The target is a FAS1 domain-containing protein from Imperialibacter, possibly just one domain of it. The site is a largely hydrophobic surface formed mainly by helices and loops, with acidic residues at its edge.

Target sequence: MGNLWQAIEEAKELSIFENAIVVAGLQPLFEEQGPYTVFAPTNEAMLTFFEEFGFTEGLANLSPQDLQIVVLYHVVDDRLFLKNFGEELGYPTLFNGFEAFIARLNSDVSINGVSNVIAGDFEASNGVLHIVDHTFFIKASDGSIGIPGADGGGVGGNNPNRRGP

The starting design, an 88-residue helical minibinder: SIAEEVVKEIEETVEEARRRYKEVEDPKEKFFLLALVQQLVQGSRELLRLAKNPELREEFEELLKEVRKLLKAANVFFIFLDEKYFFR

Predicted structure:
């Protein structure tokens, strides 16, 4: 059984996300650490992300630090198979202080109400790989849109909206 | 139409967010701008799709309400950024 890096590297539909990991300097994370759950966007999902933000040169528009933000938010700090998801819950990501909200309805798993797992449960020695159809970012406290500034300008990982009921 | 007016406001806000992304230093601010742009662009496309079908009026109105909240939050955040970086 190979590690998460090998699983990502072997999936041709993930080559842009693979390159993002390399540019971010995060390859050792997927080789040596864990266990993690990775939600890897397809090449089509990455191209959509570039188009949405106006990154006309793709990964070249993003610094290594920018790519760390994106990559780390797509990694959950636990080993989670699709059957482990149920009613929507927040799961800690490797982008410190931020959770991804994951729900399963029947066999369909979605993240932050915007990204769907299209192929999953690829088990690796140090985690699980799921392939998703969109990049995803923080979710709103009042539904699908998470905007930290609603509290009078605060931004970041100390978002009080995710402290529970 | 209402959808076209809101989409135009979305486009202006997205352009401003893209510009601010090049200027901010804090990873959390960058992350919020990425999230803002993605959600606004997705919202504008879905609003236009829903607007084409009168049977989806309720879904359209609910999304419009959410998009307007996002646009307001974006403007509050831009004011925060102006204050932070203007006086630095």
């Amino acid at each position: 059984m190979g590690n998460l890096w090998q699983a990502i590297e072997e999936a041709k539909e993930l080559s842009i996300f693979e390159n993002a990991i390399v540019v971010a300097g995060l390859q050792p994370l997927f080789e040596e650490q864990g266990p993690y759950t990775v939600f890897a966007p397809t090449n089509e999902a990455m191209l959509t992300f570039f188009e949405e933000f106006g990154f006309t040169e793709g990964l070249a528009n993003l610094s290594p630090q920018d790519l760390q933000i994106v990559v780390l938010y797509h990694v959950v700090d636990d080993r989670l198979f699709l059957k482990n998801f149920g009613e929507e819950l927040g799961y800690p990501t490797l982008f410190n202080g931020f959770e991804a909200f994951i729900a399963r309805l029947n066999s369909d798993v979605s993240i932050n109400g915007v990204s769907n797992v299209i192929a999953g449960d690829f088990e690796a020695s140090n985690g699980v790989l799921h392939i998703v159809d969109h990049t995803f970012f923080i979710k709103a406290s009042d539904g699908s849109i998470g905007i930290p500034g609603a509290d009078g300008g605060g931004v970041g990982g100390n978002n009080p909206n995710r402290r529970g009921p | 139409s209402i959808a076209e007016e809101v989409v135009k406001e979305i486009e202006e806000t997205v352009e401003e967010a893209r510009r601010r992304y090049k200027e901010v230093e804090d990873p959390k601010e960058k992350f919020f701008l990425l999230a803002l742009v993605q959600q606004l662009v997705q919202g504008s496309r879905e609003l236009l799709r829903l607007a084409k079908n009168p049977e989806l009026r309720e879904e359209f109105e609910e999304l419009l309400k959410e998009v307007r909240k996002l646009l307001k939050a974006a403007n509050v955040f831009f004011i925060f950024l102006d204050e932070k970086y203007f006086f630095r």

All structures and binding effects here come from computation, not measurement. Each round mutates the binder and compares the variant with the current lead, the best design so far.

## Round 1

Q: Binder Phe31 lies among target Ile69, Tyr73, Phe95, Phe98, Phe137 and Ile138. Val37 touches target Phe53, Gln38 hydrogen-bonds to target Thr135, and Glu66 has no steady partner. How do Phe31 to Arg, Val37 to Ile, Gln38 to Arg and Glu66 to Ala affect binding strength?

A: Predicted strength drops sharply, and no reliable pose emerges. Burying a charge at position 31 is a likely cause, though it is not tested alone.

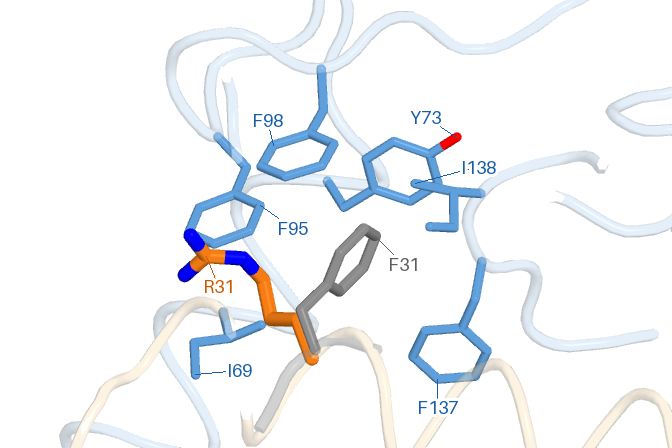
Phe31 to Arg overlaid on the lead's pose near target Tyr73, Phe95 and Phe98, with the old side chain gray, the new orange and target residues blue. These views use one predicted model apiece and draw its polar contacts as dashes; some don't hold up in repeat predictions, and the text doesn't count them.

## Round 2

Q: Binder Tyr21 contacts target Phe53 and Asp66, Phe32 touches target Ile147, and Gln39 hydrogen-bonds to target Ile138's backbone. Leu36 makes no lasting contact. Good or bad for binding: Tyr21 to Lys, Phe32 to Tyr, Leu36 to Trp and Gln39 to Leu?

A: Very bad, by prediction. The binder docks differently, with Lys21 reaching target Ala140, Tyr32 meeting target Asp66 and Ile69, and Leu39 against target Tyr73, Phe95 and Phe98. Together the mutations seem to undermine the original fit.

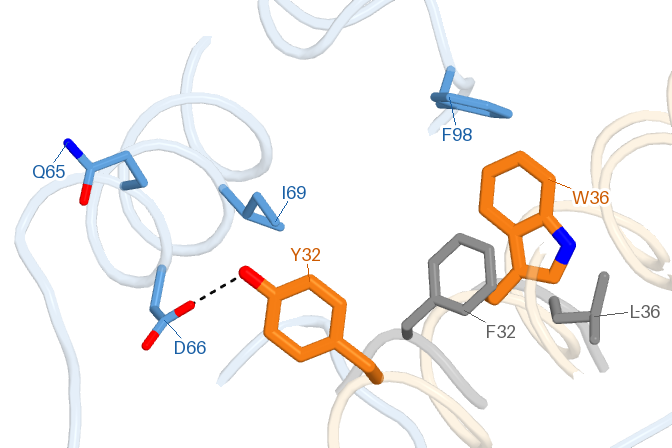
Phe32 to Tyr and Leu36 to Trp in the variant's pose, near target Asp66, Ile69 and Phe98.

## Round 3

Q: Binder Leu34 nestles among target Phe49, Phe53, Phe55 and Phe137, while binder Val14, Leu70 and Phe80 lack steady contacts. Could you explain how Val14 to Lys, Leu34 to Asp, Leu70 to Thr and Phe80 to His affect recognition?

A: Modelled recognition suffers badly, with no dependable pose. A carboxylate probably fits poorly among phenylalanines, and the other mutations may disturb the binder's fold.

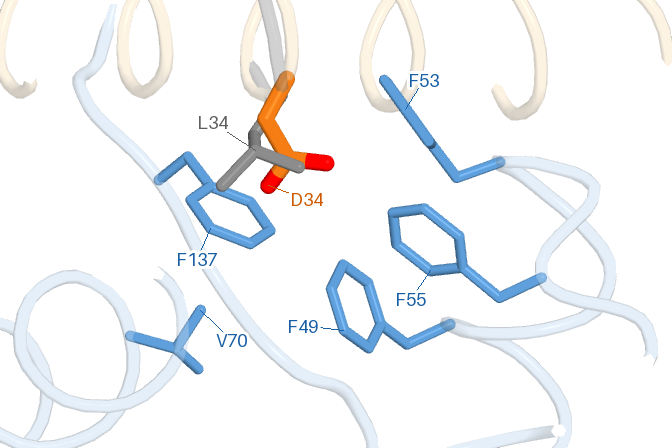
Leu34 to Asp overlaid on the lead's pose, among target Phe49, Phe53, Phe55 and Phe137.

## Round 4

Q: Binder Tyr21 rests against target Phe53 and hydrogen-bonds to target Asp66. Which binds more strongly, Tyr21 to Gly or the current lead?

A: The lead, by a wide predicted margin. Gly21 makes no steady contact, and binder Leu34 loses target Phe49. Glycine likely costs both packing and helix stability.

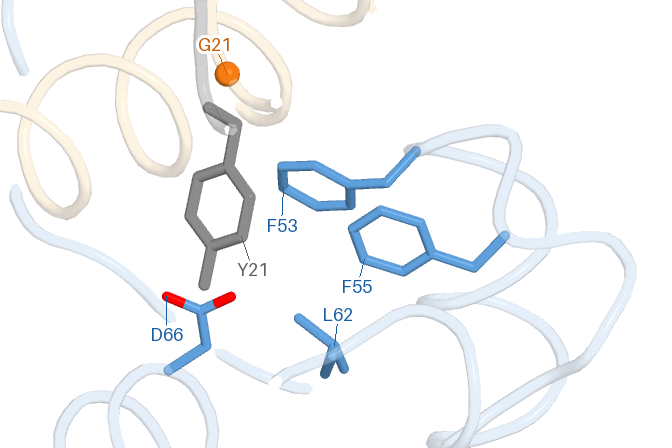
Tyr21 to Gly beside target Phe53, Phe55, Leu62 and Asp66.

## Round 5

Q: Binder Phe32 touches target Ile147, Leu34 fills the target's phenylalanine cluster, and Glu29 and Phe80 have no regular partners. Where does a variant with Glu29 to Trp, Phe32 to Val, Leu34 to Trp and Phe80 to Tyr land?

A: Far below the current lead in predicted binding. Trp34 reaches additional target residues, including Leu62 and Val70, but the pose shifts and binder Gln38 loses its hydrogen bonds to target Thr135. The bulky indole may push the helix out of place.

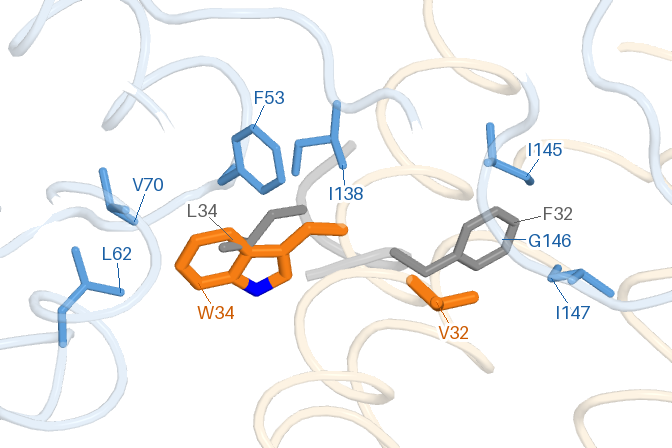
Leu34 to Trp and Phe32 to Val near target Phe53, Leu62, Val70 and Ile147.

## Round 6

Q: Binder Ala73, on the third helix, has no consistent target contact. Is Ala73 to Ile harmful or helpful?

A: Neither, the prediction suggests, so it is not kept. Binder Ile73 and Lys69 now touch target Ser141, but this peripheral packing apparently adds little.

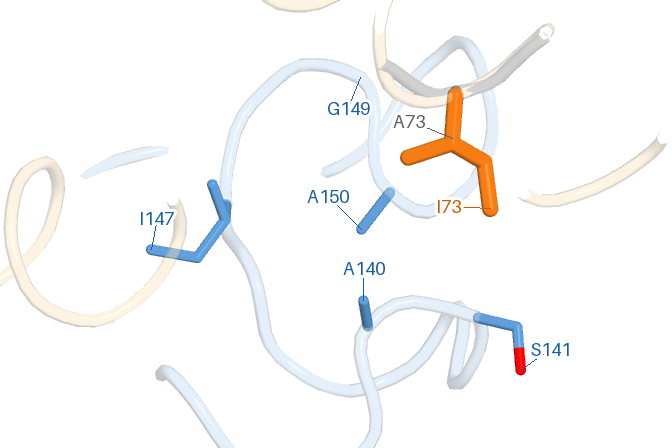
Ala73 to Ile near target Ala140, Ser141 and Ala150.

## Round 7

Q: Binder Leu36, on the second helix, does not steadily touch the target. What does Leu36 to Ser do to binding strength?

A: Computed strength falls steeply, leaving no trustworthy pose. Direct contacts do not explain this; a hydrophobic residue here may support the binder's own structure.

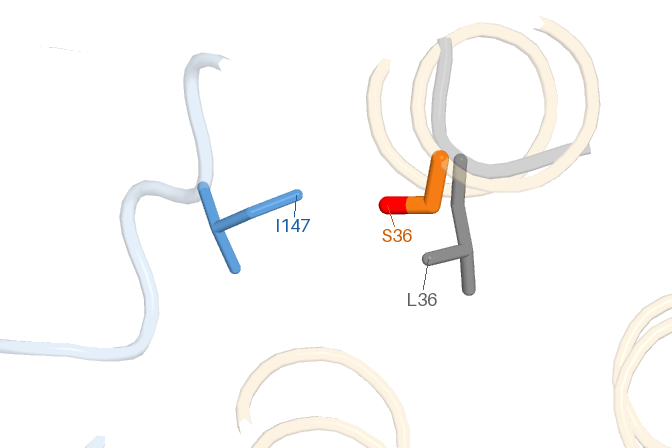
Leu36 to Ser overlaid on the lead's pose, near target Ile147.

## Round 8

Q: Binder Tyr21 and Gln38 hydrogen-bond to target Asp66 and Thr135 respectively, while binder Glu66 and Phe80 lack stable contacts. Are Tyr21 to Arg, Gln38 to Val, Glu66 to Gln and Phe80 to Val good or bad for binding?

A: Very bad, as modelled, and the binder cannot be placed with confidence. Losing both the ring at 21 and the amide at 38 may be responsible.

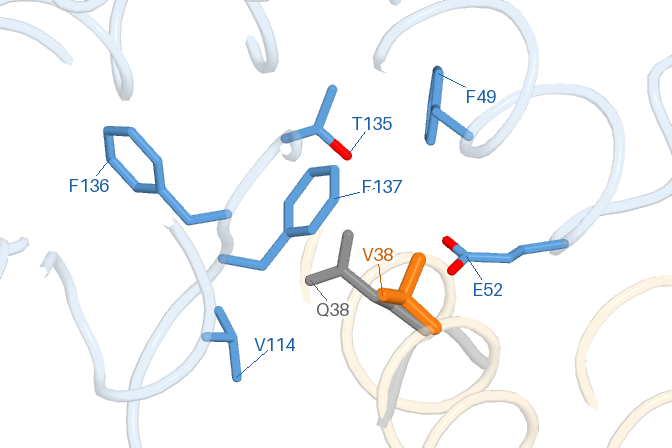
Gln38 to Val overlaid on the lead's pose, beside target Thr135, Phe136 and Phe137.

## Round 9

Q: Binder Leu34 and Val37 both press on target Phe53, while binder Leu36 and Glu66 have no firm contacts. I wonder how recognition responds to Leu34 to Lys, Leu36 to Ile, Val37 to Ser and Glu66 to Phe?

A: Predicted recognition suffers greatly, and the pose is uncertain. Alongside round 3, this suggests the phenylalanine cluster disfavors either charge, although neither round isolates position 34.

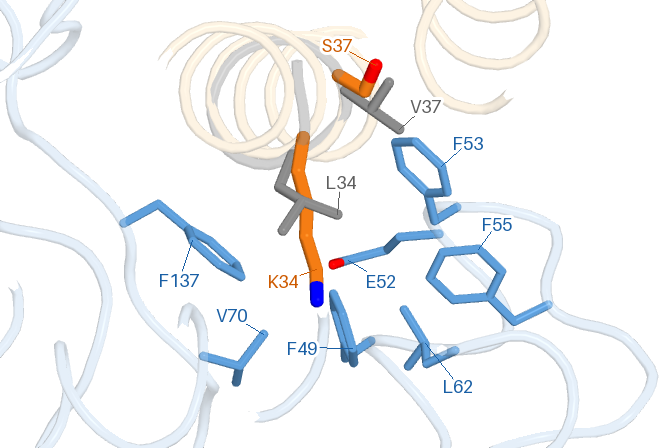
Leu34 to Lys and Val37 to Ser overlaid on the lead's pose, near target Phe49, Phe53 and Phe137.

## Round 10

Q: Binder Arg18 lies against target Phe53 and hydrogen-bonds to the backbone of target Glu52 and Phe53. How does Arg18 to Thr rank against the current lead?

A: The lead is expected to bind more strongly. Thr18 only grazes target Phe53 and seems too short to reach the backbone carbonyls.

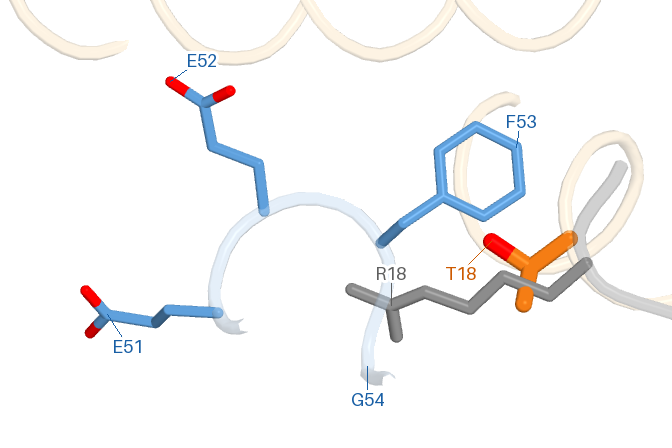
Arg18 to Thr beside target Glu52, Phe53 and Gly54.

## Round 11

Q: Binder Tyr21 contacts target Phe53 and Asp66. Where does Tyr21 to Ile land relative to the current lead?

A: Below it, by prediction. Ile21 finds no steady partner, and binder Gln42 loses its hydrogen bond to target Glu52. Hydrophobicity without the ring's reach appears insufficient.

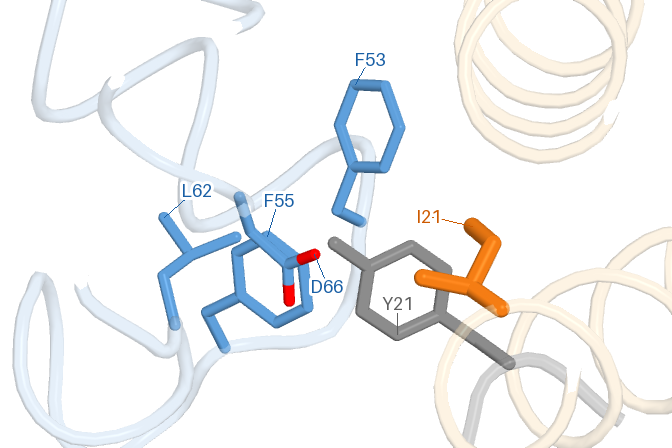
Tyr21 to Ile near target Phe53, Phe55, Leu62 and Asp66.

## Round 12

Q: Binder Gln39 hydrogen-bonds to the backbone of target Ile138. Does Gln39 to Glu harm or help?

A: It is predicted to help, and this variant becomes the current lead. Glu39 lies against target Lys139 and hydrogen-bonds to the backbone of target Ala140 and Ser141, plus that serine's hydroxyl. Binder Arg45 switches its salt bridge from target Glu51 to Glu52. The carboxylate likely suits the loop's hydrogen-bond donors well enough to outweigh bonds lost by binder Gln38 and Gln42.

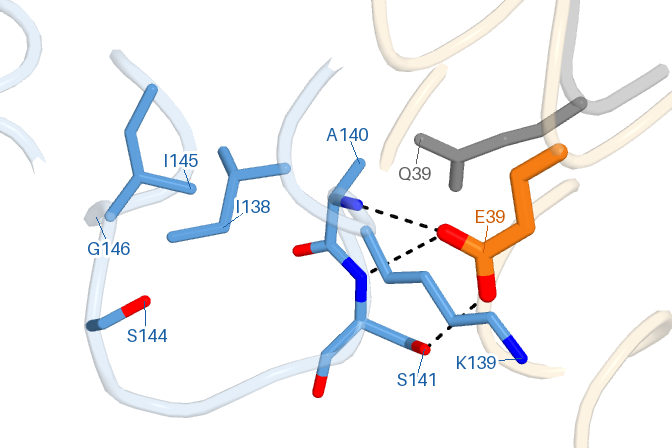
Gln39 to Glu beside target Lys139, Ala140 and Ser141.

## Round 13

Q: In the new lead, binder Leu70 touches target Ala140. What is the impact of Leu70 to Val on binding strength?

A: Computed strength is essentially unaffected, and Leu70 stays. Val70 touches target Ala140 and Ser141, so either aliphatic side chain seems adequate.

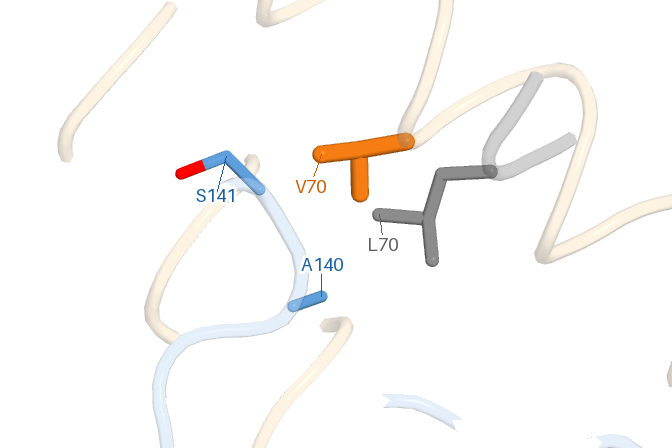
Leu70 to Val beside target Ala140 and Ser141.

## Round 14

Q: Binder Leu36 brushes target Ala140, Gln38 bonds to the backbone of target Thr135 and Phe137, Glu39 holds target Ala140 and Ser141, and binder Lys84 lacks a steady partner. Good or bad: Leu36 to Phe, Gln38 to Arg, Glu39 to Asp and Lys84 to Tyr?

A: Very bad for predicted binding. Arg38 gains a salt bridge with target Glu52, and Phe36 meets target Ala140 and Ile145, but Asp39 loses target Lys139 and Ser141. Aspartate may be too short, though the other mutations could contribute.

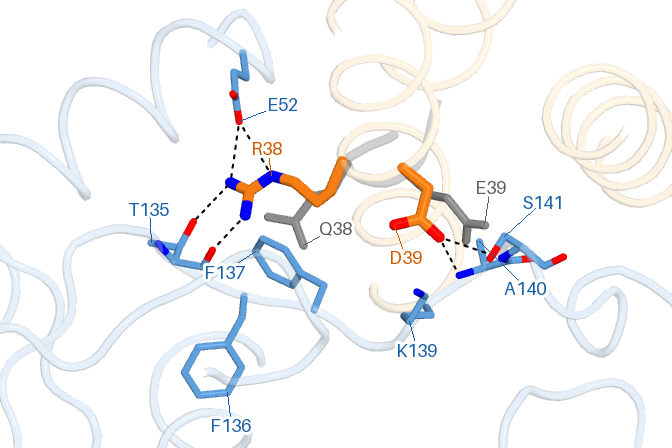
Gln38 to Arg and Glu39 to Asp near target Glu52, Thr135, Ala140 and Ser141.

## Round 15

Q: Binder Tyr21 hydrogen-bonds to target Asp66, Leu36 grazes target Ala140, Glu66 has no lasting contact, and Val76 skims target Gly149 and Ala150. Can you help me understand how Tyr21 to Phe, Leu36 to Phe, Glu66 to Lys and Val76 to Tyr affect recognition?

A: Modelled recognition improves, and all four are kept. Phe21 contacts target Phe55, Leu62 and Asp66; Phe36 meets target Ala140 and Ile147; Tyr76 rests on target Gly149. Binder Lys66 has no steady partner. Broader aromatic packing plausibly explains the gain, but no single mutation can be credited.

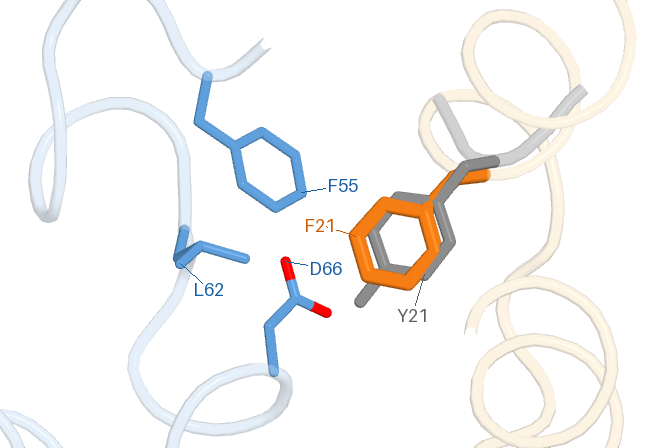
Tyr21 to Phe beside target Phe55, Leu62 and Asp66.

## The overall picture

The best design is the round 15 variant, carrying Tyr21 to Phe, Leu36 to Phe, Gln39 to Glu, Glu66 to Lys and Val76 to Tyr. It is predicted to bind far better than the start, with a confidently modelled interface.

Final sequence: SIAEEVVKEIEETVEEARRRFKEVEDPKEKFFLLAFVQELVQGSRELLRLAKNPELREEFEELLKKVRKLLKAANYFFIFLDEKYFFR

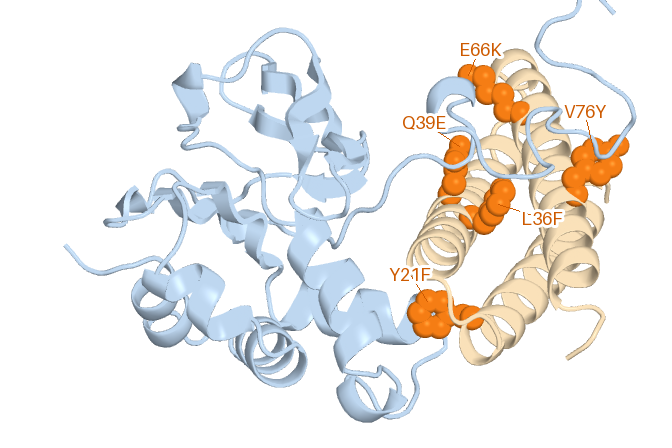
The final complex, with the target pale blue, the binder pale orange and side chains that differ from the start as orange spheres.

The predictions favor an interface carried by the binder's second helix, with hydrophobic Phe31 and Leu34 against the target's aromatic patches. Nearby, they favor Gln38 and Glu39 for hydrogen bonding to the target's loop backbone, the glutamate being the only gain traced to a single mutation. On the first helix, they prefer a long hydrogen-bond donor at 18 and an aromatic ring at 21. Rings at binder positions 36 and 76 are favored only as part of a combination, while 70 and 73 tolerate the aliphatic swaps tried.

The predictions argue against small side chains at binder positions 18 and 21, and against serine at 36. Less directly, through combined mutations, they also disfavor charge at 31 or 34, extra bulk at 34, replacing Gln38 and shortening Glu39.